# Editing a minibinder against a Death-on-curing family protein

The target was a Death-on-curing family protein from Clostridia.

Target sequence: MEDIELLCIDDILIIHKEAIEMFGGSSEYYQDSITRVKSIIDQQYPHFDYDKYPTPFKKASMLWYFLTKNHCFVDGNKRVGFYAATVLLKINGYSDLIDDDEAYEKAIEITCLHLTGEDLDQYIIELSTWLEKRFTD

Starting binder sequence: MTKKVKKSALLVFATAALLQMRAVPGAEKYIRQMEALEQEAIDRMDAIEDLDEEDPDVREESEAIYEDVISRMIRTMKEFLREFPEAA

The predicted pose of the binder on its target:
């Protein structure tokens, strides 16, 4: 089993802080923001000896989707989702050439989705393939 | 901040800056500079990755790396915005 470097709660919080500083918005948290973020980052780990997201790209896609959708913060959720995915892949040795238009269009697509169950699982796989095509090691 | 989180902070700054710079025709100099700084952040933080977080000398060195790289990233970004003010 390959060791994949994962993000901790403090990584997500610094990513949020930097996103707000660069692009504006409220840096305020909801009372349960930390709990919401921890629930998402816990999904990076196996549960009952099963890793639902066994590759860096699937983990990155999961983080992107849920951090964008779950309203963990007052502002910046779309940017936090994308940046968390990108930072995860970069700390695992991948680099990208994604341009601003592609990132924005995909983030808007994620925001507009209303998926559950198998449809959601399939979308995360497709998003991981989208990332694989745009990152090189 | 731990060494890991300092590395993440540098990487998110570079990511956001590069998205903006790549949208501007003619910004190739600043793109190359920011990409070099991003790689430097990775290399320098990885070089101390296995050292003990609780060692004050390690914390001092990781902070020095962070402050040196972030200040140069900010300077590169300011120079980019001075040359391409419409990007601001």
């Amino acid at each position: 089993m390959e060791d994949i470097e994962l993000l901790c709660i403090d990584d997500i919080l610094i990513i949020h802080k930097e996103a707000i500083e660069m692009f504006g918005g409220s840096s305020e948290y909801y009372q349960d923001s930390i709990t919401r973020v921890k629930s998402i980052i816990d999904q990076q780990y196996p549960h009952f000896d099963y890793d639902k997201y066994p590759t860096p790209f699937k983990k990155a896609s999961m983080l992107w989707y849920f951090l964008t959708k779950n309203h963990c913060f007052v502002d910046g959720n779309k940017r936090v989702g994308f940046y968390a995915a990108t930072v995860l892949l970069k700390i695992n040795g991948y680099s990208d050439l994604i341009d601003d238009d592609e990132a924005y269009e995909k983030a808007i697509e994620i925001t507009c989705l209303h998926l559950t169950g198998e449809d959601l699982d399939q979308y995360i796989i497709e998003l991981s393939t989208w990332l694989e095509k745009r990152f090189t090691d | 901040m731990t060494k890991k989180v300092k590395k993440s902070a540098l990487l998110v700054f570079a990511t956001a800056a590069l998205l903006q710079m790549r949208a501007v025709p003619g910004a190739e100099k600043y793109i190359r500079q920011m990409e070099a700084l991003e790689q430097e952040a990775i290399d320098r933080m990885d070089a101390i990755e296995d050292l003990d977080e609780e060692d004050p000398d390690v914390r001092e060195e990781s902070e020095a790396i962070y402050e040196d790289v972030i200040s140069r990233m900010i300077r590169t970004m300011k120079e980019f915005l001075r040359e391409f003010p419409e990007a601001a």

All structures and outcomes here were computed rather than measured, and real binding may differ.

## Alanine 16 to threonine

The binder's Ala16, in its first helix, rested against the target's Met22, Phe23 and Tyr83. When threonine went in, predicted affinity fell. Thr16 kept Met22 and Tyr83 but lost Phe23, perhaps because a branched side chain fitted poorly among these bulky neighbours.

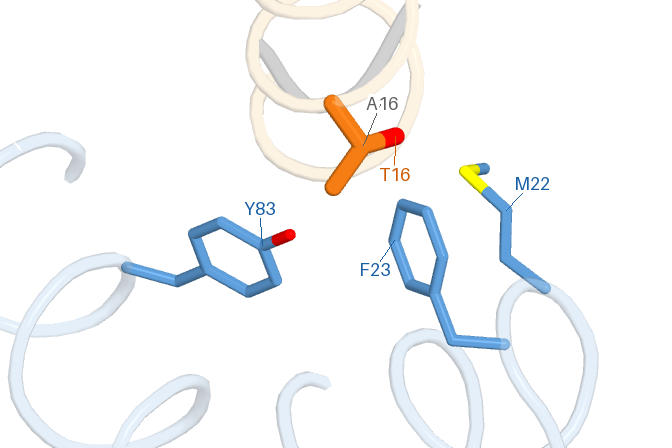
Alanine 16 to threonine near target Met22, Phe23 and Tyr83, with the old side chain gray, the new one orange and target residues blue. Here and below, any dashes link polar atoms that lie close in one sampled model; some don't hold up in repeat predictions, and the text doesn't count them.

## Valine 12 to isoleucine

One turn earlier, Val12 lay against the target's Ile15, Glu18 and Tyr83. The change to isoleucine brought a large predicted impairment. Ile12 reached target Ile14 and Val87 but left Tyr83, and binder Met1, Val5 and Thr15 each lost a contact. The extra carbon may have nudged the helix out of place.

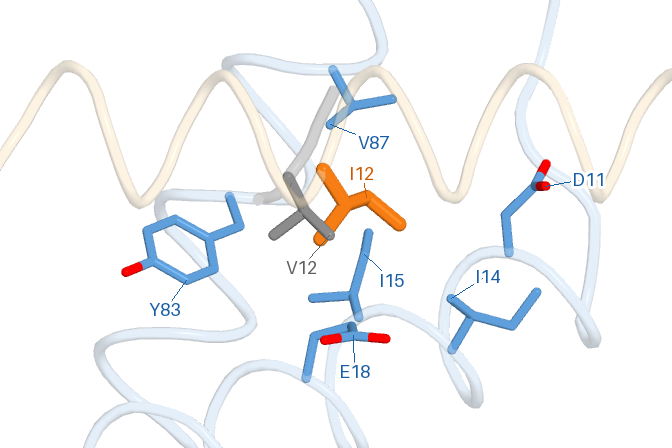
Valine 12 to isoleucine, with target Ile14, Ile15, Glu18, Tyr83 and Val87.

## Arginine 22 to threonine

The binder's Arg22 formed a salt bridge with Asp96 and leaned on Leu97, both in a target loop. Given threonine instead, the binder was expected to bind far less readily. Thr22 could not be placed reliably, but a short, neutral side chain would be unable to replace that salt bridge.

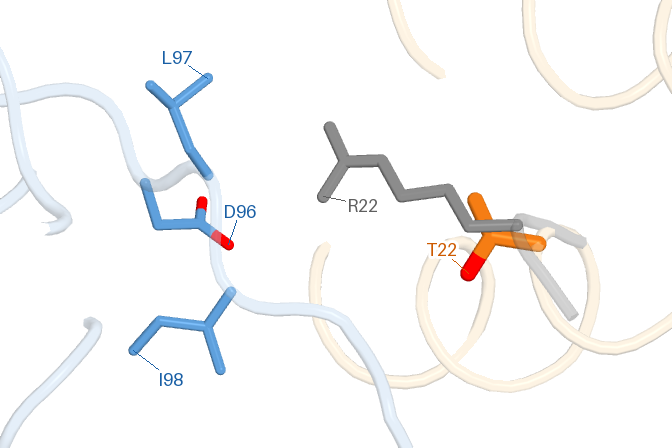
Arginine 22 to threonine, with target Asp96, Leu97 and Ile98.

## Arginine 22 to lysine

This candidate put lysine in place of the same partner of target Asp96 and Leu97. Checked in silico, it looked like a major downgrade. Lys22 only grazed Asp96, and binder Leu19 lost target Asp99, although binder Ser8 gained contact with Asp11. Positive charge alone seemed insufficient: the loop probably needed arginine's reach and broad, hydrogen-bonding tip.

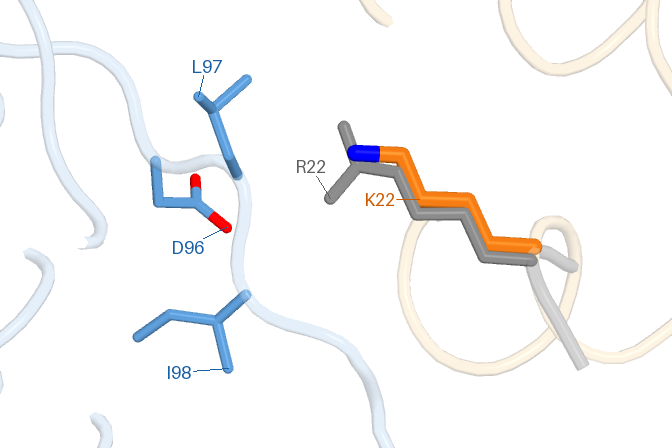
Arginine 22 to lysine, with target Asp96, Leu97 and Ile98.

## Valine 5 to asparagine

Near the start of the first helix, Val5 touched the target's Asp10 and Ile14. With asparagine in place, predicted binding fell sharply. Asn5 retained only Ile14, and the binder's distant Arg22 lost target Leu97. A polar amide was probably a poor cover for the greasy Ile14.

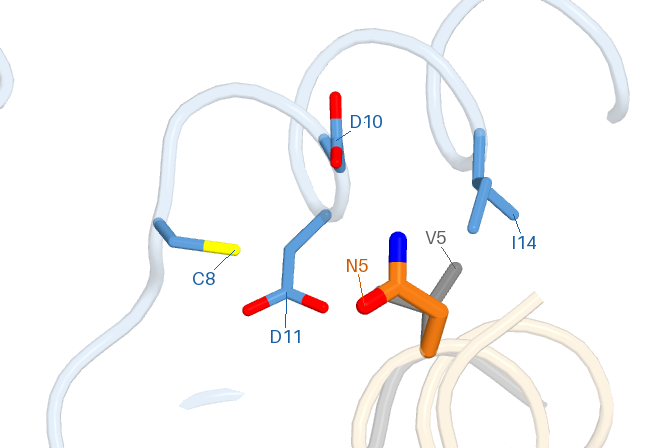
Valine 5 to asparagine, with target Asp10, Asp11 and Ile14.

## Alanine 16 to arginine

Here arginine replaced the small methyl group facing target Met22, Phe23 and Tyr83. When it went in, modelled affinity dropped steeply. Arg16 had no dependable position, so the contacts offered no explanation, though a long, charged side chain would be hard to accommodate in a snug hydrophobic spot.

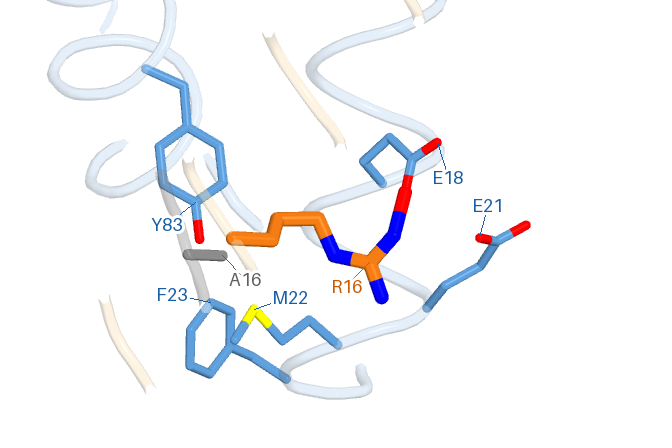
Alanine 16 to arginine, with target Glu18, Glu21, Met22, Phe23 and Tyr83.

## Isoleucine 42 to leucine

Ile42, in the binder's second helix, had no consistent contact with the target. The change to leucine was followed by a predicted enhancement, and this candidate replaced the starting design as the current lead. Leu42 merely brushed target Lys90, too little to explain the gain. An effect on the binder's own packing was possible.

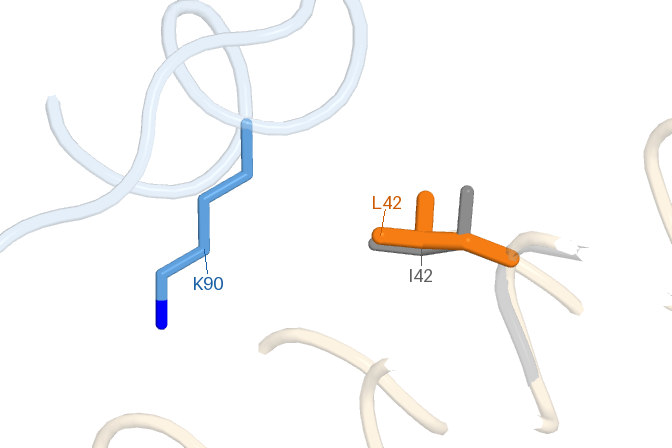
Isoleucine 42 to leucine, with target Lys90.

## Lysine 4 to arginine

The binder's Lys4 touched target Glu5, hydrogen-bonded to the Leu6 backbone and formed a salt bridge with Asp11. Carrying arginine there, the binder was expected to bind about as before, so the current lead stayed. Arg4 kept those partners, added a salt bridge to Glu5 and touched Cys8. Either positive side chain apparently suited this acidic patch.

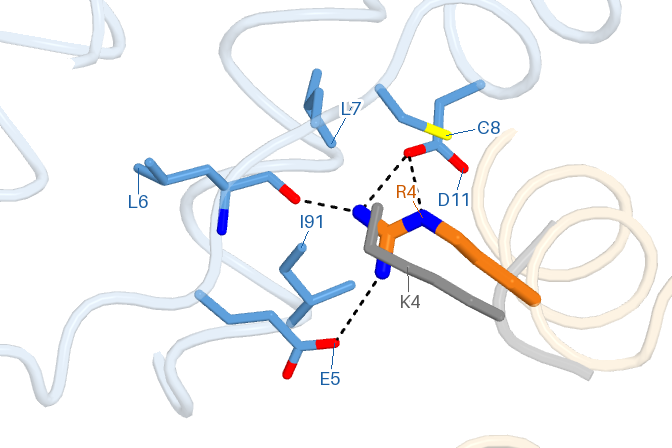
Lysine 4 to arginine, with target Glu5, Leu6, Cys8 and Asp11.

## Phenylalanine 13 to leucine

In the current lead, Phe13 only skimmed the target's Glu18 and Met22. Checked in silico, leucine looked like a wash and was not kept. Leu13 still grazed Met22, while binder Leu11 picked up target Lys90. The aromatic ring seemed to contribute little at this edge of the interface.

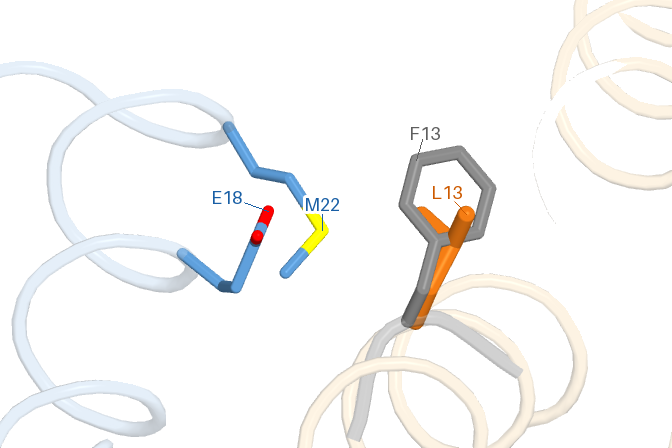
Phenylalanine 13 to leucine, with target Glu18 and Met22.

## Glutamate 38 to aspartate

From the second helix, Glu38 lay against the target's Lys90 and formed a salt bridge with it. With aspartate in place, computed binding fell. Asp38 preserved both interactions and binder Leu11 also met Lys90, so the contacts did not explain the loss. Aspartate's shorter reach or lower helix propensity may have mattered.

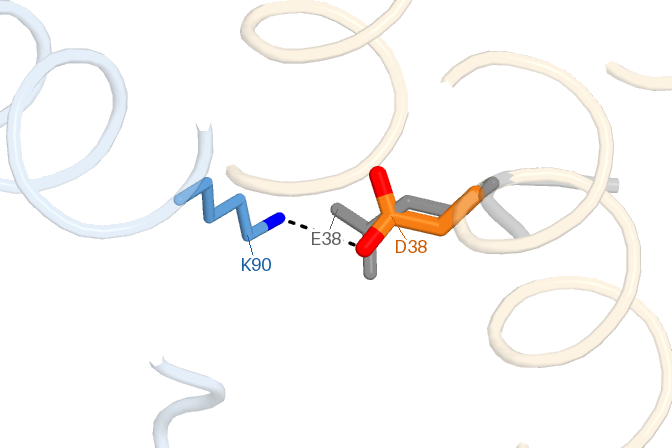
Glutamate 38 to aspartate, with target Lys90.

## Alanine 16 to valine

Valine was next to replace the alanine beside target Met22, Phe23 and Tyr83. When it went in, predicted affinity fell a long way. Val16 touched all three, but binder Val12 lost Tyr83 and binder Arg22 lost a hydrogen bond to the target's Ile98 backbone. Even hydrophobic bulk seemed to unseat the helix here.

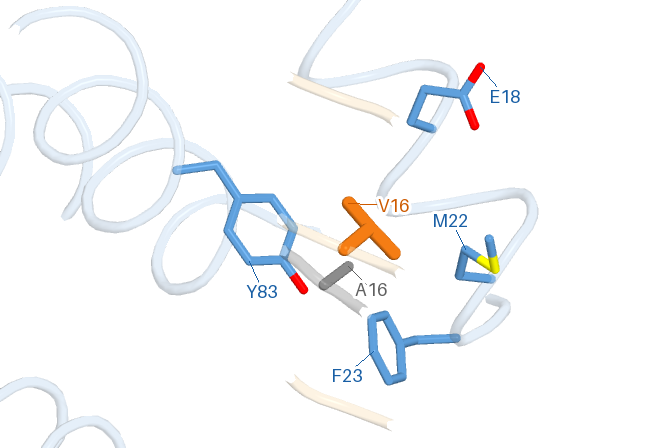
Alanine 16 to valine, with target Met22, Phe23 and Tyr83.

## Alanine 16 to proline

The same alanine, nestled against target Met22, Phe23 and Tyr83, was changed to proline. What followed was a severe predicted impairment, and the placement of Pro16 was uncertain. Proline lacks the backbone hydrogen needed in mid-helix and may have distorted it. Like the other replacements, it was also bulkier than alanine.

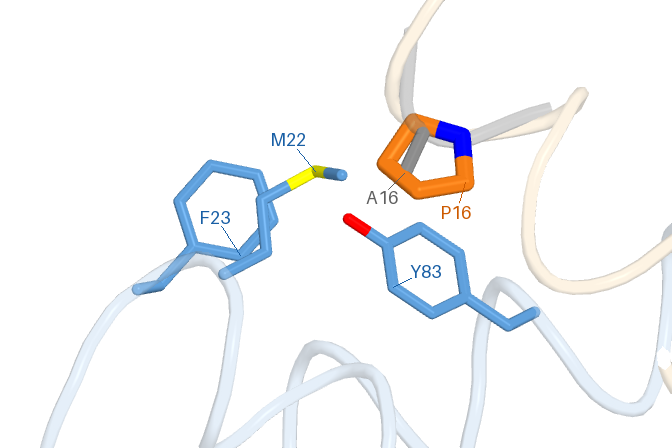
Alanine 16 to proline, with target Met22, Phe23 and Tyr83.

## Serine 8 to valine

The binder's Ser8 touched the target's Asp11 and hydrogen-bonded to it. With valine substituted, the binder was expected to bind more readily, and this candidate became the current lead. Val8 gave up the hydrogen bond but contacted Asp11, Ile14, Ile15 and Val87. Elsewhere, binder Lys4 added packing against Asp11, and binder Thr15 lost Thr86. Covering the hydrophobic patch probably outweighed a hydrogen bond that water could also supply.

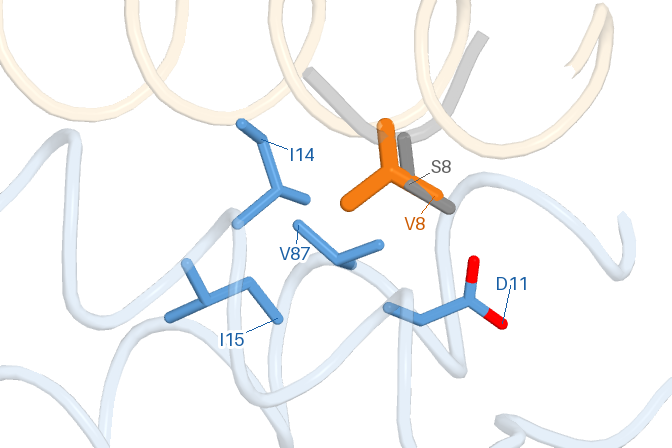
Serine 8 to valine, with target Asp11, Ile14, Ile15 and Val87.

## Lysine 4 to arginine, valine 5 to isoleucine and leucine 19 to asparagine

Before these three edits, binder Lys4 engaged target Glu5, Leu6 and Asp11, and Val5 touched Asp10 and Ile14. Leu19 lay against target Phe82, Ile98, Asp99 and Asp100, sharing a backbone hydrogen bond with the last. Checked in silico, the trio looked like an upgrade and became the current lead.

Arg4 formed salt bridges with both Glu5 and Asp11, and Ile5 kept valine's partners. Asn19 retained Phe82 and Asp100, including the backbone bond, and added a hydrogen bond to the Ile98 backbone. Binder Arg22 settled closer against Asp96, while binder Met1, Lys7 and Val8 each lost a contact.

An amide plausibly suited the loop's available backbone groups. Still, no edit could take the credit alone, and Arg4 by itself had made little difference earlier.

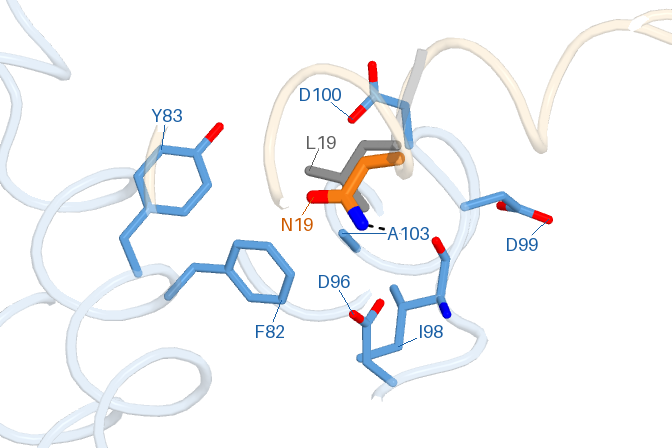
Leucine 19 to asparagine, with target Phe82, Ile98, Asp99 and Asp100.

## Isoleucine 5 to histidine, leucine 11 to alanine and glutamine 20 to histidine

In the current lead, Ile5 touched target Asp10 and Ile14, Leu11 rested on Val87, and Gln20 grazed Asp100. With all three edits in place, predicted binding fell. His20 gained a hydrogen bond to Asp100, but His5 lost Asp10, Ala11 scarcely reached Val87, and binder Val8 lost Val87 too. Thinner hydrophobic packing may have outweighed the new bond, though the edits' separate effects were unknown.

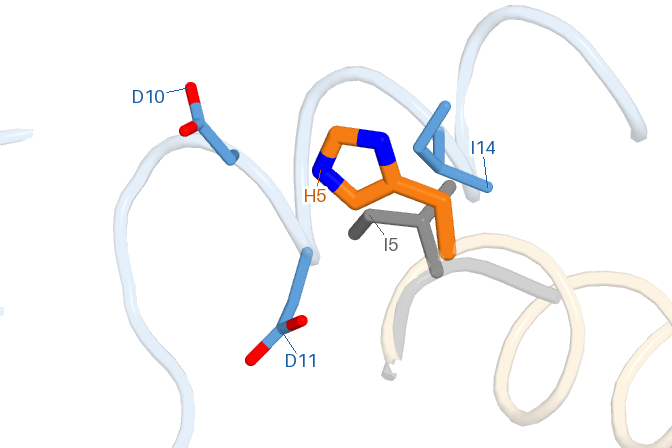
Isoleucine 5 to histidine, with target Asp10, Asp11 and Ile14.

## Leucine 42 to valine

The binder's Leu42 made only glancing contact with target Lys90. When valine went in, predicted affinity held, and the current lead stayed. Val42 had no lasting target contact, while binder Leu11 gained Lys90 and Asn19 hydrogen-bonded to Asp96. This suggested that touching Lys90 had not been the source of leucine's earlier advantage.

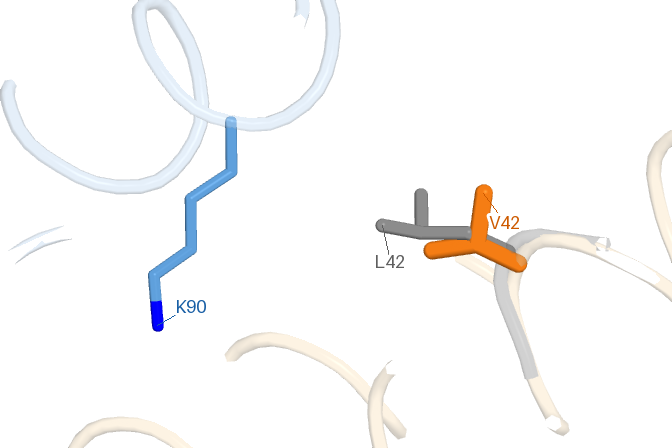
Leucine 42 to valine, with target Lys90.

## The final design

The best design carried five edits: lysine 4 to arginine, valine 5 to isoleucine, serine 8 to valine, leucine 19 to asparagine and isoleucine 42 to leucine. It was predicted to bind far better than the start, with a confidently modelled interface.

Final binder sequence: MTKRIKKVALLVFATAALNQMRAVPGAEKYIRQMEALEQEALDRMDAIEDLDEEDPDVREESEAIYEDVISRMIRTMKEFLREFPEAA

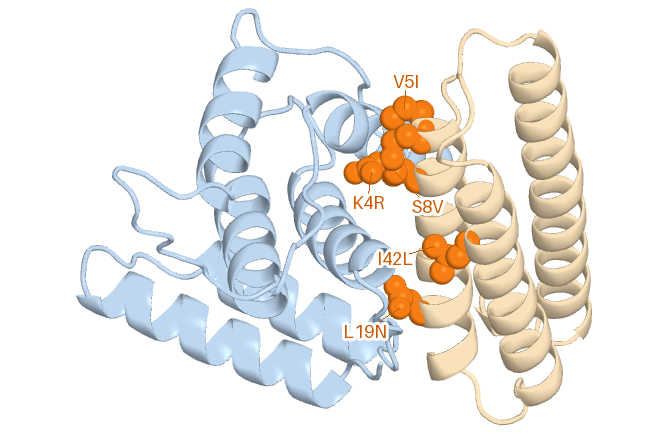
The final complex, with the target pale blue, the binder pale orange and side chains that differ from the start as orange spheres.

## What this target wants from a binder

The predictions favored a first helix with closely fitted hydrophobic side chains: valine or isoleucine at binder position 5 over target Ile14, valine at 8 against Ile14, Ile15 and Val87, valine at 12 against Ile15 and Tyr83, and alanine at 16 beside Met22 and Tyr83. Binder Leu11 covered Val87, and Thr15 hydrogen-bonded to Lys90.

Around this core, they favored lysine or arginine at binder position 4 for the target's Glu5 and Asp11, arginine specifically at 22 for the Asp96 loop, and glutamate at 38 for Lys90. Asparagine at 19 fitted the loop backbone, although it was tested only alongside other edits. Position 13 tolerated leucine, and at 42 leucine beat isoleucine, with valine a comparable choice.

The predictions argued against extra bulk at binder positions 12 and 16, polar side chains at 5, and shortening the charged residues at 22 and 38, even when the charge was preserved.